Designing an antibody Fv against an Undibacterium monooxygenase

The target is an antibiotic biosynthesis monooxygenase from Undibacterium: MFASGYYMTAELRIKDETRVDETLAALLKLASITRTEPGCRLFMLHQDVIDKQHLFLWEGWDNESALATHLAAPHTQTYFALDLTEVLLNVGTAALL

The starting Fv, numbered sequentially along each chain: VH: QVQLVESGGGVVQPGRSLRLSCAASGFTFSDYGMHWVRQAPGKGLEWVALIMYDSGRKYYADSVKGRFTISRDNSKNTVYLQVNTLRAEDTALYYCARGGKSRYINSAFILDYWGQGTLVTVSS VL: QSVLTQPPSVSAAPGQMVTISCSGSSSYIVVGKVSWYQHLPGTAPKLLIYDKKKRPSGIPDRFSGSKSGTSVTLGITGLQTGDEADYYCGTKDYFRQTVVFGGGTKLTVL

Structure prediction before any mutation:
């Protein structure tokens, strides 16, 4: 059961099919650091069981400001500078309990 | 060759309405999201609205939300903008633009082909 | 005031190089697909660069894009008088499904 807060569902595409394992390792490192952020409630990476370049990211934040802080964080900017993934969509959501 | 041709602009009084049209050709229209972008005299570009390929998802700038309605007819390769309750600040050249393929919504926010625009003047 | 900041104008001589910056918060620049648009007087706007640095077919390689931190940059080399135009950066708002444009930069070729 998810607590109240600001949640984000994103779909990512790994740009280079030859770098899937490298990209997963970089994203798992990003996720481990992100979970230590004070405003992060959830940060889970899932891979499509059929299309291995297609990823889902399940995020939970205290509020939009917490997510904005994450987007500005050095570990987040370092990941995006690697240019390994494309954000196909991202949708802010609220829990229905 | 991708072409977008806007029409339906004109001079109207405040509070009145217009329907803008954009006829598309040179691509599979039903695969793409379509945008309206406007430029007021002496100002920069201002995004107005997006309709996704499936017609069920529509997005608006806060400045027009509740007054403007975007729609499309895939059988006529045409996107429309119903502009209601017009104000002086709605005076602008209105451009139609094609988004990227609509399956992935973030790709729909790249405006790769634009029309020449249709002028709306809101004047007493 | 746009949430994307561009210089209001830049100028250079024919054959020279110019850069145009676009800056904003990480939610606009770092995660967004930033595009550059050229608006020549009396014509339709044209996509020059997408996803910060990719060039569409038909755009000469003297137009380039780059990124650093919370800033992206359009570079134009070998300036021609026909490059005199308004240039806009644009990106998706991360929190809403909307587009934001920078205020535009007028390029004058002296």
């Amino acid at each position: 059961m998810f607590a109240s807060g600001y949640y984000m569902t994103a779909e990512l595409r790994i740009k280079d099919e030859t770098r899937v394992d490298e990209t997963l390792a970089a994203l798992l490192k990003l996720a481990s650091i992100t979970r230590t952020e004070p405003g992060c409630r959830l940060f889970m990476l899932h891979q499509d069981v059929i299309d291995k370049q297609h990823l889902f990211l399940w995020e939970g934040w205290d509020n939009e400001s917490a997510l904005a802080t994450h987007l500005a964080a050095p570990h987040t900017q370092t990941y995006f500078a690697l240019d390994l993934t494309e954000v196909l969509l991202n949708v802010g959501t609220a829990a229905l309990l | 060759q991708v072409q977008l041709v806007e029409s339906g602009g004109g001079v109207v009084q405040p509070g009145r309405s217009l329907r803008l049209s954009c006829a598309a050709s040179g691509f599979t229209f039903s695969d793409y999201g379509m945008h309206w972008v406007r430029q007021a005299p002496g100002k920069g570009l201002e995004w107005v609205a997006l309709i996704m390929y499936d017609s069920g998802r529509k997005y608006y700038a806060d400045s027009v939300k509740g007054r403007f309605t975007i729609s499309r007819d895939n059988s006529k390769n045409t996107v429309y903008l119903q502009v209601n309750t017009l104000r002086a600040e709605d005076t602008a050249l209105y451009y139609c633009a094609r988004g990227g393929k609509s399956r992935y919504i973030n790709s729909a926010f790249i405006l790769d082909y634009w029309g020449q625009g249709t002028l709306v003047t809101v004047s007493s | 005031q746009s949430v994307l900041t561009q210089p209001p104008s830049v100028s250079a001589a024919p054959g020279q190089m110019v850069t145009i910056s676009c800056s904003g918060s990480s939610s606009y620049i770092v995660v967004g697909k930033v595009s550059w648009y050229q608006h020549l007087p009396g014509t339709a706007p044209k996509l020059l660069i997408y996803d910060k640095k990719k060039r569409p077919s038909g755009i000469p390689d003297r137009f380039s894009g780059s990124k650093s931190g919370t800033s992206v940059t359009l570079g134009i080399t070998g300036l021609q008088t026909g490059d005199e135009a308004d240039y806009y950066c644009g990106t998706k708002d991360y929190f809403r499904q909307t587009v934001v444009f920078g205020g535009g930069t007028k390029l004058t070729v002296l």

None of these binders has been made or tested, so every structure and binding effect is a prediction.

1. Does binding survive heavy-chain Asn106Met and light-chain Gln97Lys intact? Asn106 hydrogen-bonds to Val87, Leu88 and Asn90 along a target strand, and Gln97 to the backbone of target Asn90. Prediction: No, it weakens sharply. The Fv has no reliable placement on the target. Methionine cannot replace the amide's hydrogen bonds, a plausible cause, though the lysine may contribute.

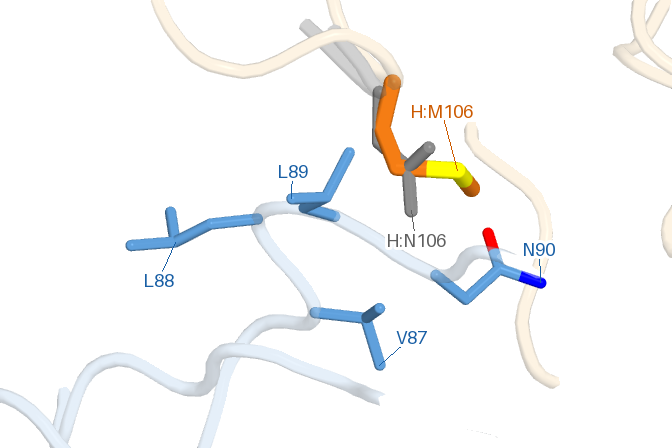
Heavy-chain Asn106Met beside target Val87 to Asn90, with the old side chain gray, the new one orange and target residues blue. Dashes in these pictures mark polar contacts in a single prediction; only those that persist from model to model count as bonds in the text.

2. How do light-chain Lys92Thr, Tyr94Gln and Phe95His affect the favourability of binding? Lys92 grazes target Asn90. Tyr94 rests against target Met8, Leu67, Leu71 and Asn90, and Phe95 against target Tyr6, Glu64, Leu67 and Ala68. Prediction: It goes down steeply. No convincing complex forms, perhaps because polar replacements suit this largely hydrophobic patch poorly.

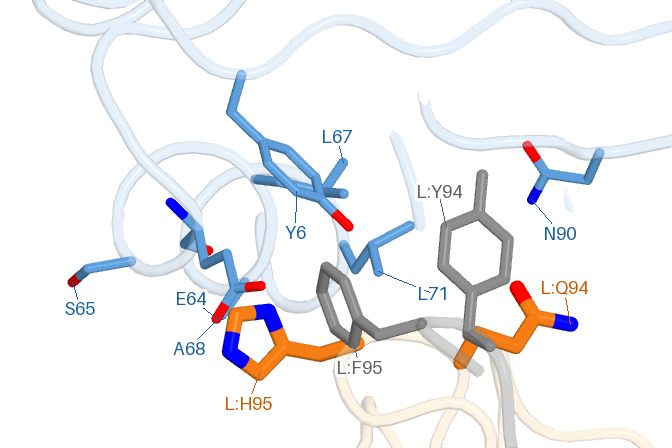
Light-chain Phe95His and Tyr94Gln with target Tyr6, Leu67, Leu71 and Asn90.

3. Do heavy-chain Ile105Tyr and light-chain Val30Ala and Lys92Arg improve or worsen binding? Ile105 touches target Leu89, Val30 meets target Gln77 and Phe80, and Lys92 just reaches target Asn90. Prediction: They worsen it greatly. The larger tyrosine or arginine may crowd the strand, but the structure is too uncertain to tell.

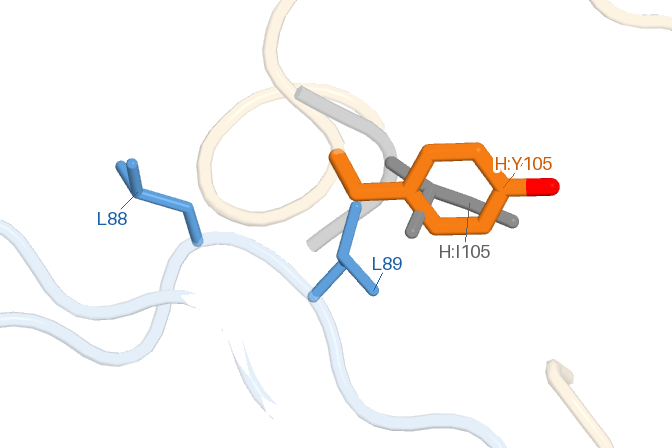
Heavy-chain Ile105Tyr with target Leu88 and Leu89.

4. Does binding hold up under heavy-chain Tyr104Met and light-chain Phe95Trp? Tyr104, in CDR-H3, leans on target Leu88, while Phe95, in CDR-L3, sits between target Tyr6 and a helix. Prediction: No, it is much weaker. The Fv finds no clear docking position. Tryptophan may be too bulky here, or methionine a poor substitute for a flat ring.

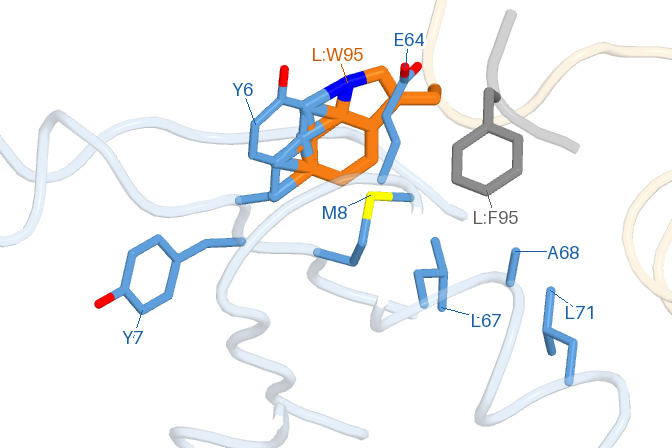
Light-chain Phe95Trp among target Tyr6, Glu64, Leu67 and Ala68.

5. What do heavy-chain Gly100Lys and Ile105Leu do to the favourability of binding? Both lie in CDR-H3, where Gly100 makes no lasting contact and Ile105 touches target Leu89. Prediction: It goes up, and both mutations enter the parent sequence. Leu105 makes a backbone-to-backbone hydrogen bond with target Leu88, while Lys100 finds no steady partner. Leucine may let the loop settle against the strand, although either mutation could be responsible.

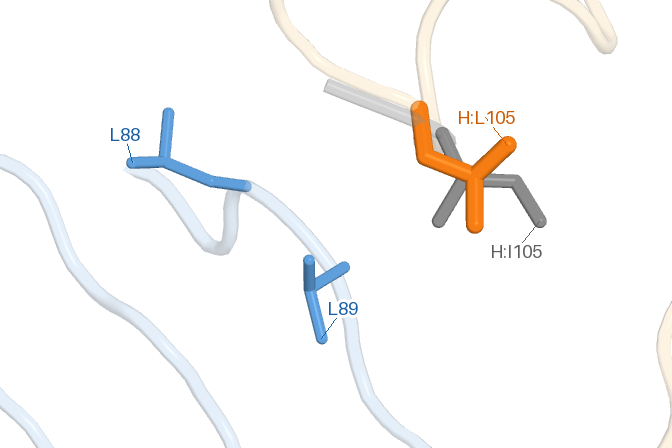
Heavy-chain Ile105Leu with target Leu88 and Leu89.

6. Is binding better or worse with heavy-chain Ser55Gly and Ser102Gly plus light-chain Val30Gly? Neither serine steadily touches the target, and Val30 lies against target Phe80. Prediction: Worse. Gly30 only brushes that ring, and the other glycines add no contacts. Reduced packing or floppier loops could account for the cost.

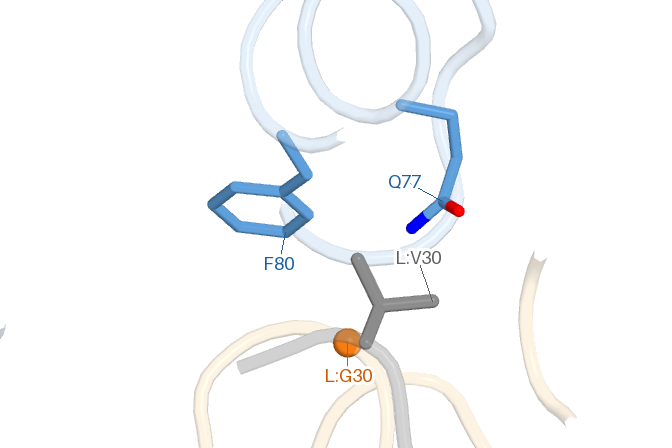
Light-chain Val30Gly with target Gln77 and Phe80.

7. Does binding withstand heavy-chain Tyr104Trp with light-chain Val30Tyr and Tyr94Thr? Tyr104 contacts target Leu88 and Val30 target Phe80. Tyr94 covers target Met8 and Leu71, and its backbone hydrogen-bonds to target Asn90. Prediction: No, it weakens severely. The bound arrangement is unresolved. Threonine probably lacks tyrosine's reach, and the two enlarged side chains may also fit badly.

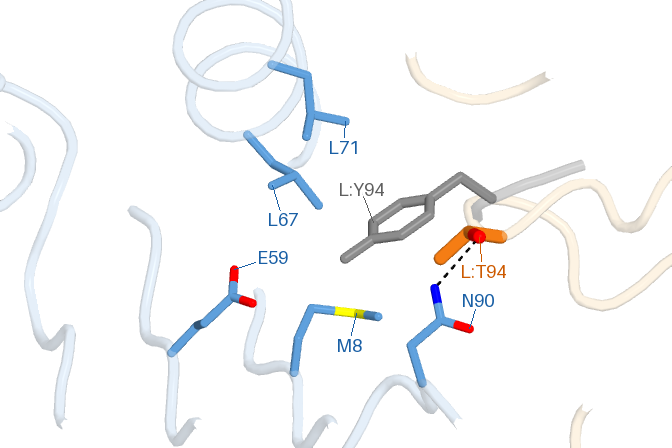
Light-chain Tyr94Thr with target Met8, Leu71 and Asn90.

8. How does the favourability of binding respond to heavy-chain Ser55Gly with light-chain Tyr28Asn and Val30Gly? Only Val30, in CDR-L1, has a steady contact, with target Phe80. Prediction: It rises, and all three mutations join the parent sequence. Gly30 hardly reaches the ring, but contacts shift elsewhere. Light-chain Lys92 gains a hydrogen bond to target Asn90, and light-chain Lys52 a salt bridge to target Asp83, despite nearing the like-charged target Lys15. Light-chain Ser26 loses its hydrogen bonds to target Leu71 and Gln77. Round 6 shares two of these mutations, suggesting that Tyr28Asn helps, heavy-chain Ser102Gly hurts, or both.

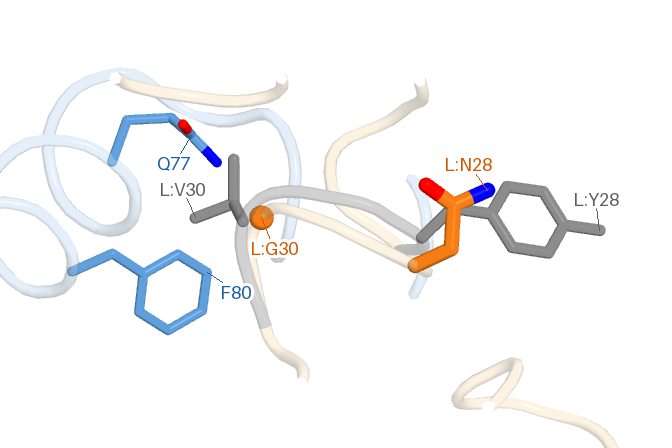
Light-chain Val30Gly and Tyr28Asn with target Gln77 and Phe80.

9. Do heavy-chain Tyr104Phe and Asn106Trp plus light-chain Ser26Ile help or harm binding? Tyr104 touches target Leu88, Asn106 hydrogen-bonds along that strand, and Ser26 meets target Leu71 and Ala72. Prediction: They harm it badly. Phe104 and Ile26 keep the old packing. Trp106 retains the backbone bond to target Leu88 but only presses against target Val87 and Asn90, so lost hydrogen bonds are a likely cause. The salt bridge from light-chain Lys52 to target Asp83 also disappears.

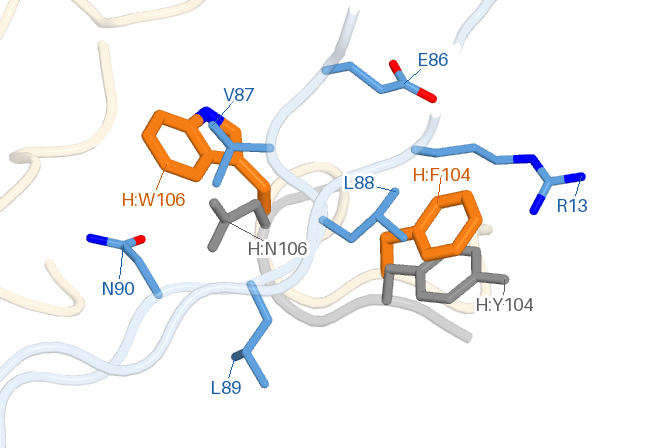
Heavy-chain Asn106Trp and Tyr104Phe along target Glu86 to Asn90.

10. Is binding intact after heavy-chain Arg57Phe and light-chain Ser27Ile and Lys92Leu? Arg57 has no stable contact, Ser27 skims target Leu71, and Lys92 hydrogen-bonds to target Asn90. Prediction: No, it is far weaker. No dependable binding mode emerges. Leucine cannot supply lysine's hydrogen bond, which may be part of the reason.

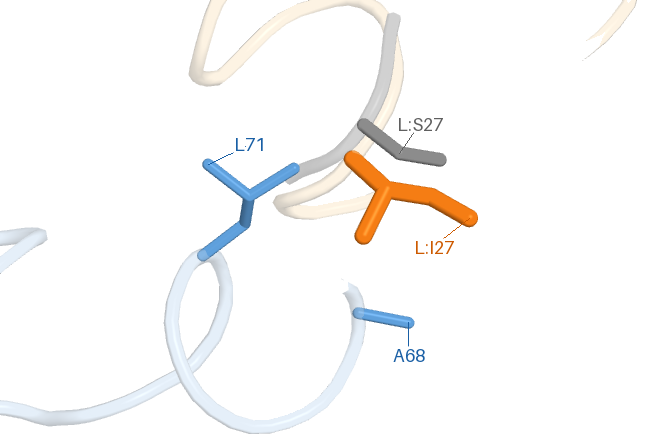
Light-chain Ser27Ile with target Ala68 and Leu71.

11. How is the favourability of binding affected by light-chain Ser26His, Tyr94Thr and Phe95Asn? All three original residues touch target Leu71, with the rings also covering target Met8 and Tyr6. Prediction: It drops sharply. The complex is poorly defined, as in round 2, plausibly because both large rings leave the hydrophobic patch.

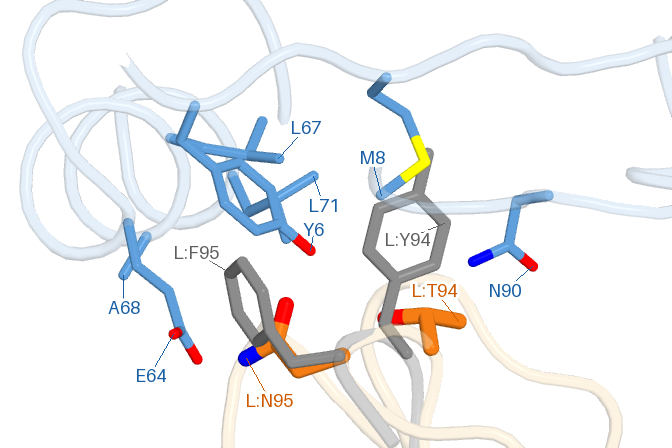
Light-chain Tyr94Thr and Phe95Asn with target Tyr6, Met8, Leu67 and Leu71.

12. Do heavy-chain Tyr104Trp and light-chain Val31Ile and Tyr94Ser improve or worsen binding? Tyr104 meets target Leu88, Val31 target Phe80, and Tyr94 target Met8, Leu71 and Asn90. Prediction: They worsen it greatly. The Fv cannot be placed with confidence. Serine probably leaves a gap where the ring sat, though the other mutations may share the blame.

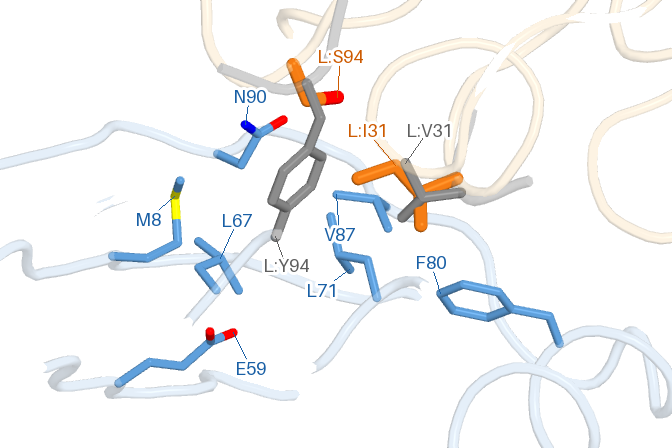
Light-chain Tyr94Ser and Val31Ile with target Met8, Leu71, Phe80 and Asn90.

13. Does binding survive heavy-chain Ser107Asp with light-chain Lys92Leu and Tyr94Val? Ser107 has no steady partner, while Lys92 and Tyr94 both engage target Asn90. Prediction: No, it weakens drastically. There is no trustworthy structure to inspect, but removing a hydrogen-bond donor and a neighbouring ring together seems a likely cause.

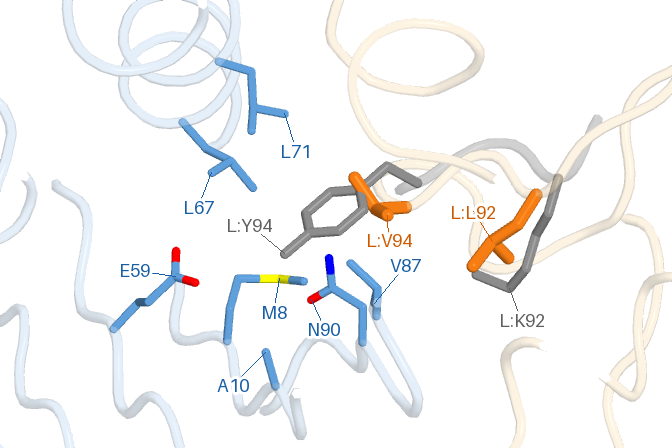
Light-chain Tyr94Val and Lys92Leu with target Met8, Leu71 and Asn90.

14. Where does the favourability of binding go with heavy-chain Tyr104Arg, Leu105Gly and Ser107Asp? Tyr104 rests on target Leu88, Leu105 now only grazes target Leu88 and Leu89, and Ser107 makes no lasting contact. Prediction: It goes far down. Arg104 forms a salt bridge with target Glu11 and touches target Leu89, and light-chain Tyr94 gains a hydrogen bond to target Glu59. However, heavy-chain Asn106 loses its bond to target Val87, and light-chain Phe95 leaves target Tyr6. The new contacts apparently fail to repay those losses.

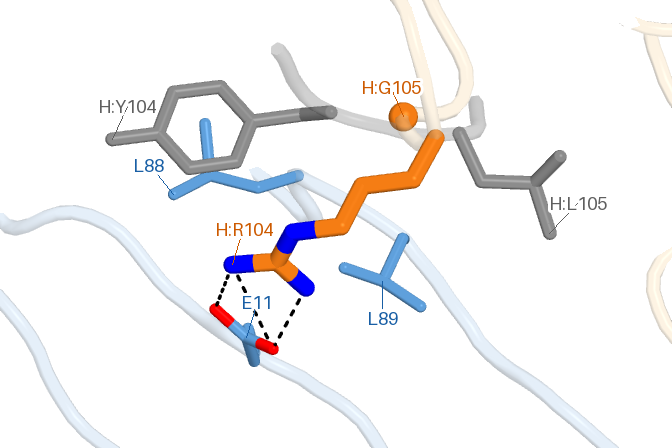
Heavy-chain Tyr104Arg and Leu105Gly with target Glu11, Leu88 and Leu89.

15. Is binding better or worse with heavy-chain Leu105Thr and light-chain Ser27Thr and Tyr94Leu? Leu105 and Ser27 touch the target lightly, whereas Tyr94 covers target Met8 and Leu71 and bonds to target Asn90. Prediction: Much worse. Thr105 gains a backbone bond to target Leu88, and Thr27 meets target Ala68. But Leu94 lacks the Asn90 bond, neither it nor light-chain Phe95 packs against target Leu71, and light-chain Arg96 loses a salt bridge to target Glu64. Hydrophobicity alone seems insufficient at light-chain position 94.

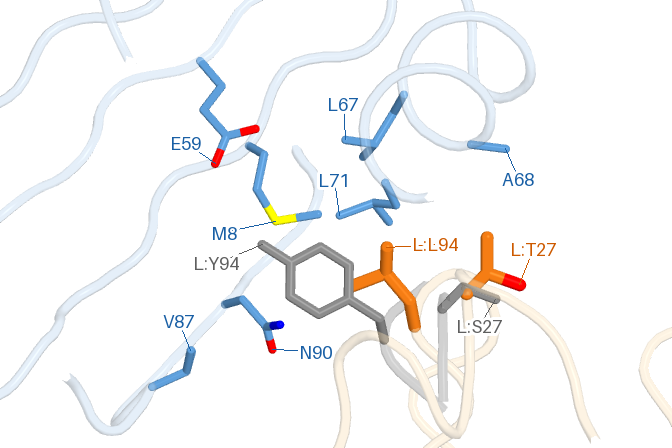
Light-chain Tyr94Leu and Ser27Thr with target Met8, Ala68, Leu71 and Asn90.

16. Does binding come through light-chain Lys33Ser, Asp93Glu and Val99Leu intact? Lys33 forms a salt bridge with target Glu86, and the two CDR-L3 residues have no steady contacts. Prediction: Yes, and it improves, making this the parent sequence. None of the new residues steadily touches the target. Light-chain Val31 gains contact with target Leu71, while heavy-chain Asn106 loses its packing against target Leu89. The salt bridge appears dispensable here, but the contacts do not clearly explain the gain.

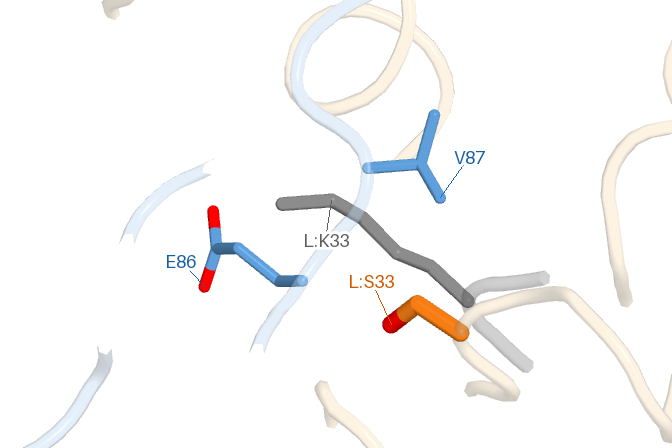
Light-chain Lys33Ser with target Glu86 and Val87.

17. How do heavy-chain Arg57Gln, Lys101Ser and Ile110Leu affect the favourability of binding? None of these CDR-H2 and CDR-H3 residues has a lasting target contact. Prediction: It is essentially unaffected, and the parent sequence stays. The replacements do not engage the target either, which probably explains the indifference.

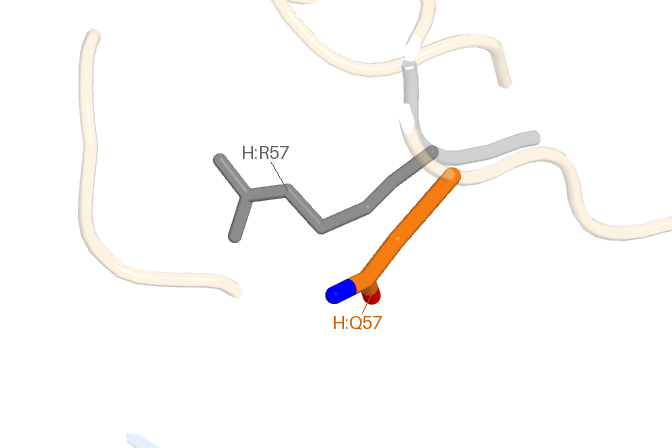
Heavy-chain Arg57Gln, with no target residue near enough to draw.

The best design comes from round 16 and is predicted to bind far better than the start. It carries heavy-chain Ser55Gly, Gly100Lys and Ile105Leu, with light-chain Tyr28Asn, Val30Gly, Lys33Ser, Asp93Glu and Val99Leu.

Its sequence: VH: QVQLVESGGGVVQPGRSLRLSCAASGFTFSDYGMHWVRQAPGKGLEWVALIMYDGGRKYYADSVKGRFTISRDNSKNTVYLQVNTLRAEDTALYYCARGKKSRYLNSAFILDYWGQGTLVTVSS VL: QSVLTQPPSVSAAPGQMVTISCSGSSSNIGVGSVSWYQHLPGTAPKLLIYDKKKRPSGIPDRFSGSKSGTSVTLGITGLQTGDEADYYCGTKEYFRQTLVFGGGTKLTVL

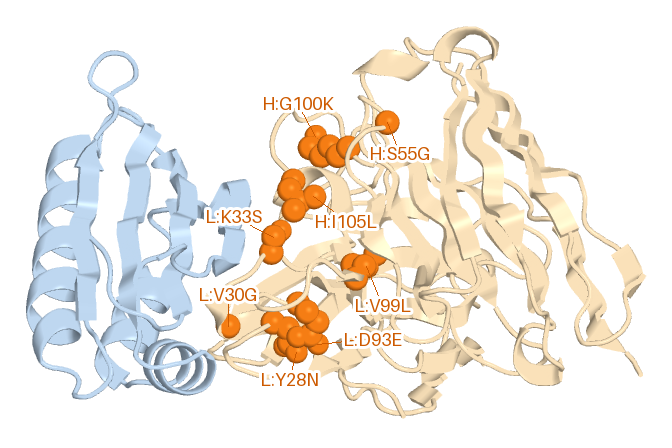
The final complex, with the target pale blue, the binder pale orange and side chains that differ from the start as orange spheres.

The predictions favour preserving two anchors, though every round combines mutations, so single-residue lessons remain inferences. One anchor is light-chain Tyr94 and Phe95, whose aromatic rings cover target Tyr6, Met8, Leu67 and Leu71. The other is heavy-chain Asn106, whose compact amide and backbone hydrogen-bond along target Val87, Leu88 and Asn90, with heavy-chain Tyr104 and Leu105 covering the strand's leucines. Every variant replacing either tyrosine, the phenylalanine or the asparagine fares far worse, even when one ring replaces another.

Around these anchors, the predictions favour polar light-chain Lys92 and Gln97 bonding to target Asn90, small light-chain Ser26 beside target Leu71 and Ala72, and hydrophobic light-chain Val31 against target Leu71 and Phe80. They argue against bulky hydrophobic residues at heavy-chain 106, smaller side chains at light-chain 94 and 95, and trading anchor contacts for a salt bridge. The predicted gains come from changes at the edge of the interface and in the supporting loops, with both anchors kept.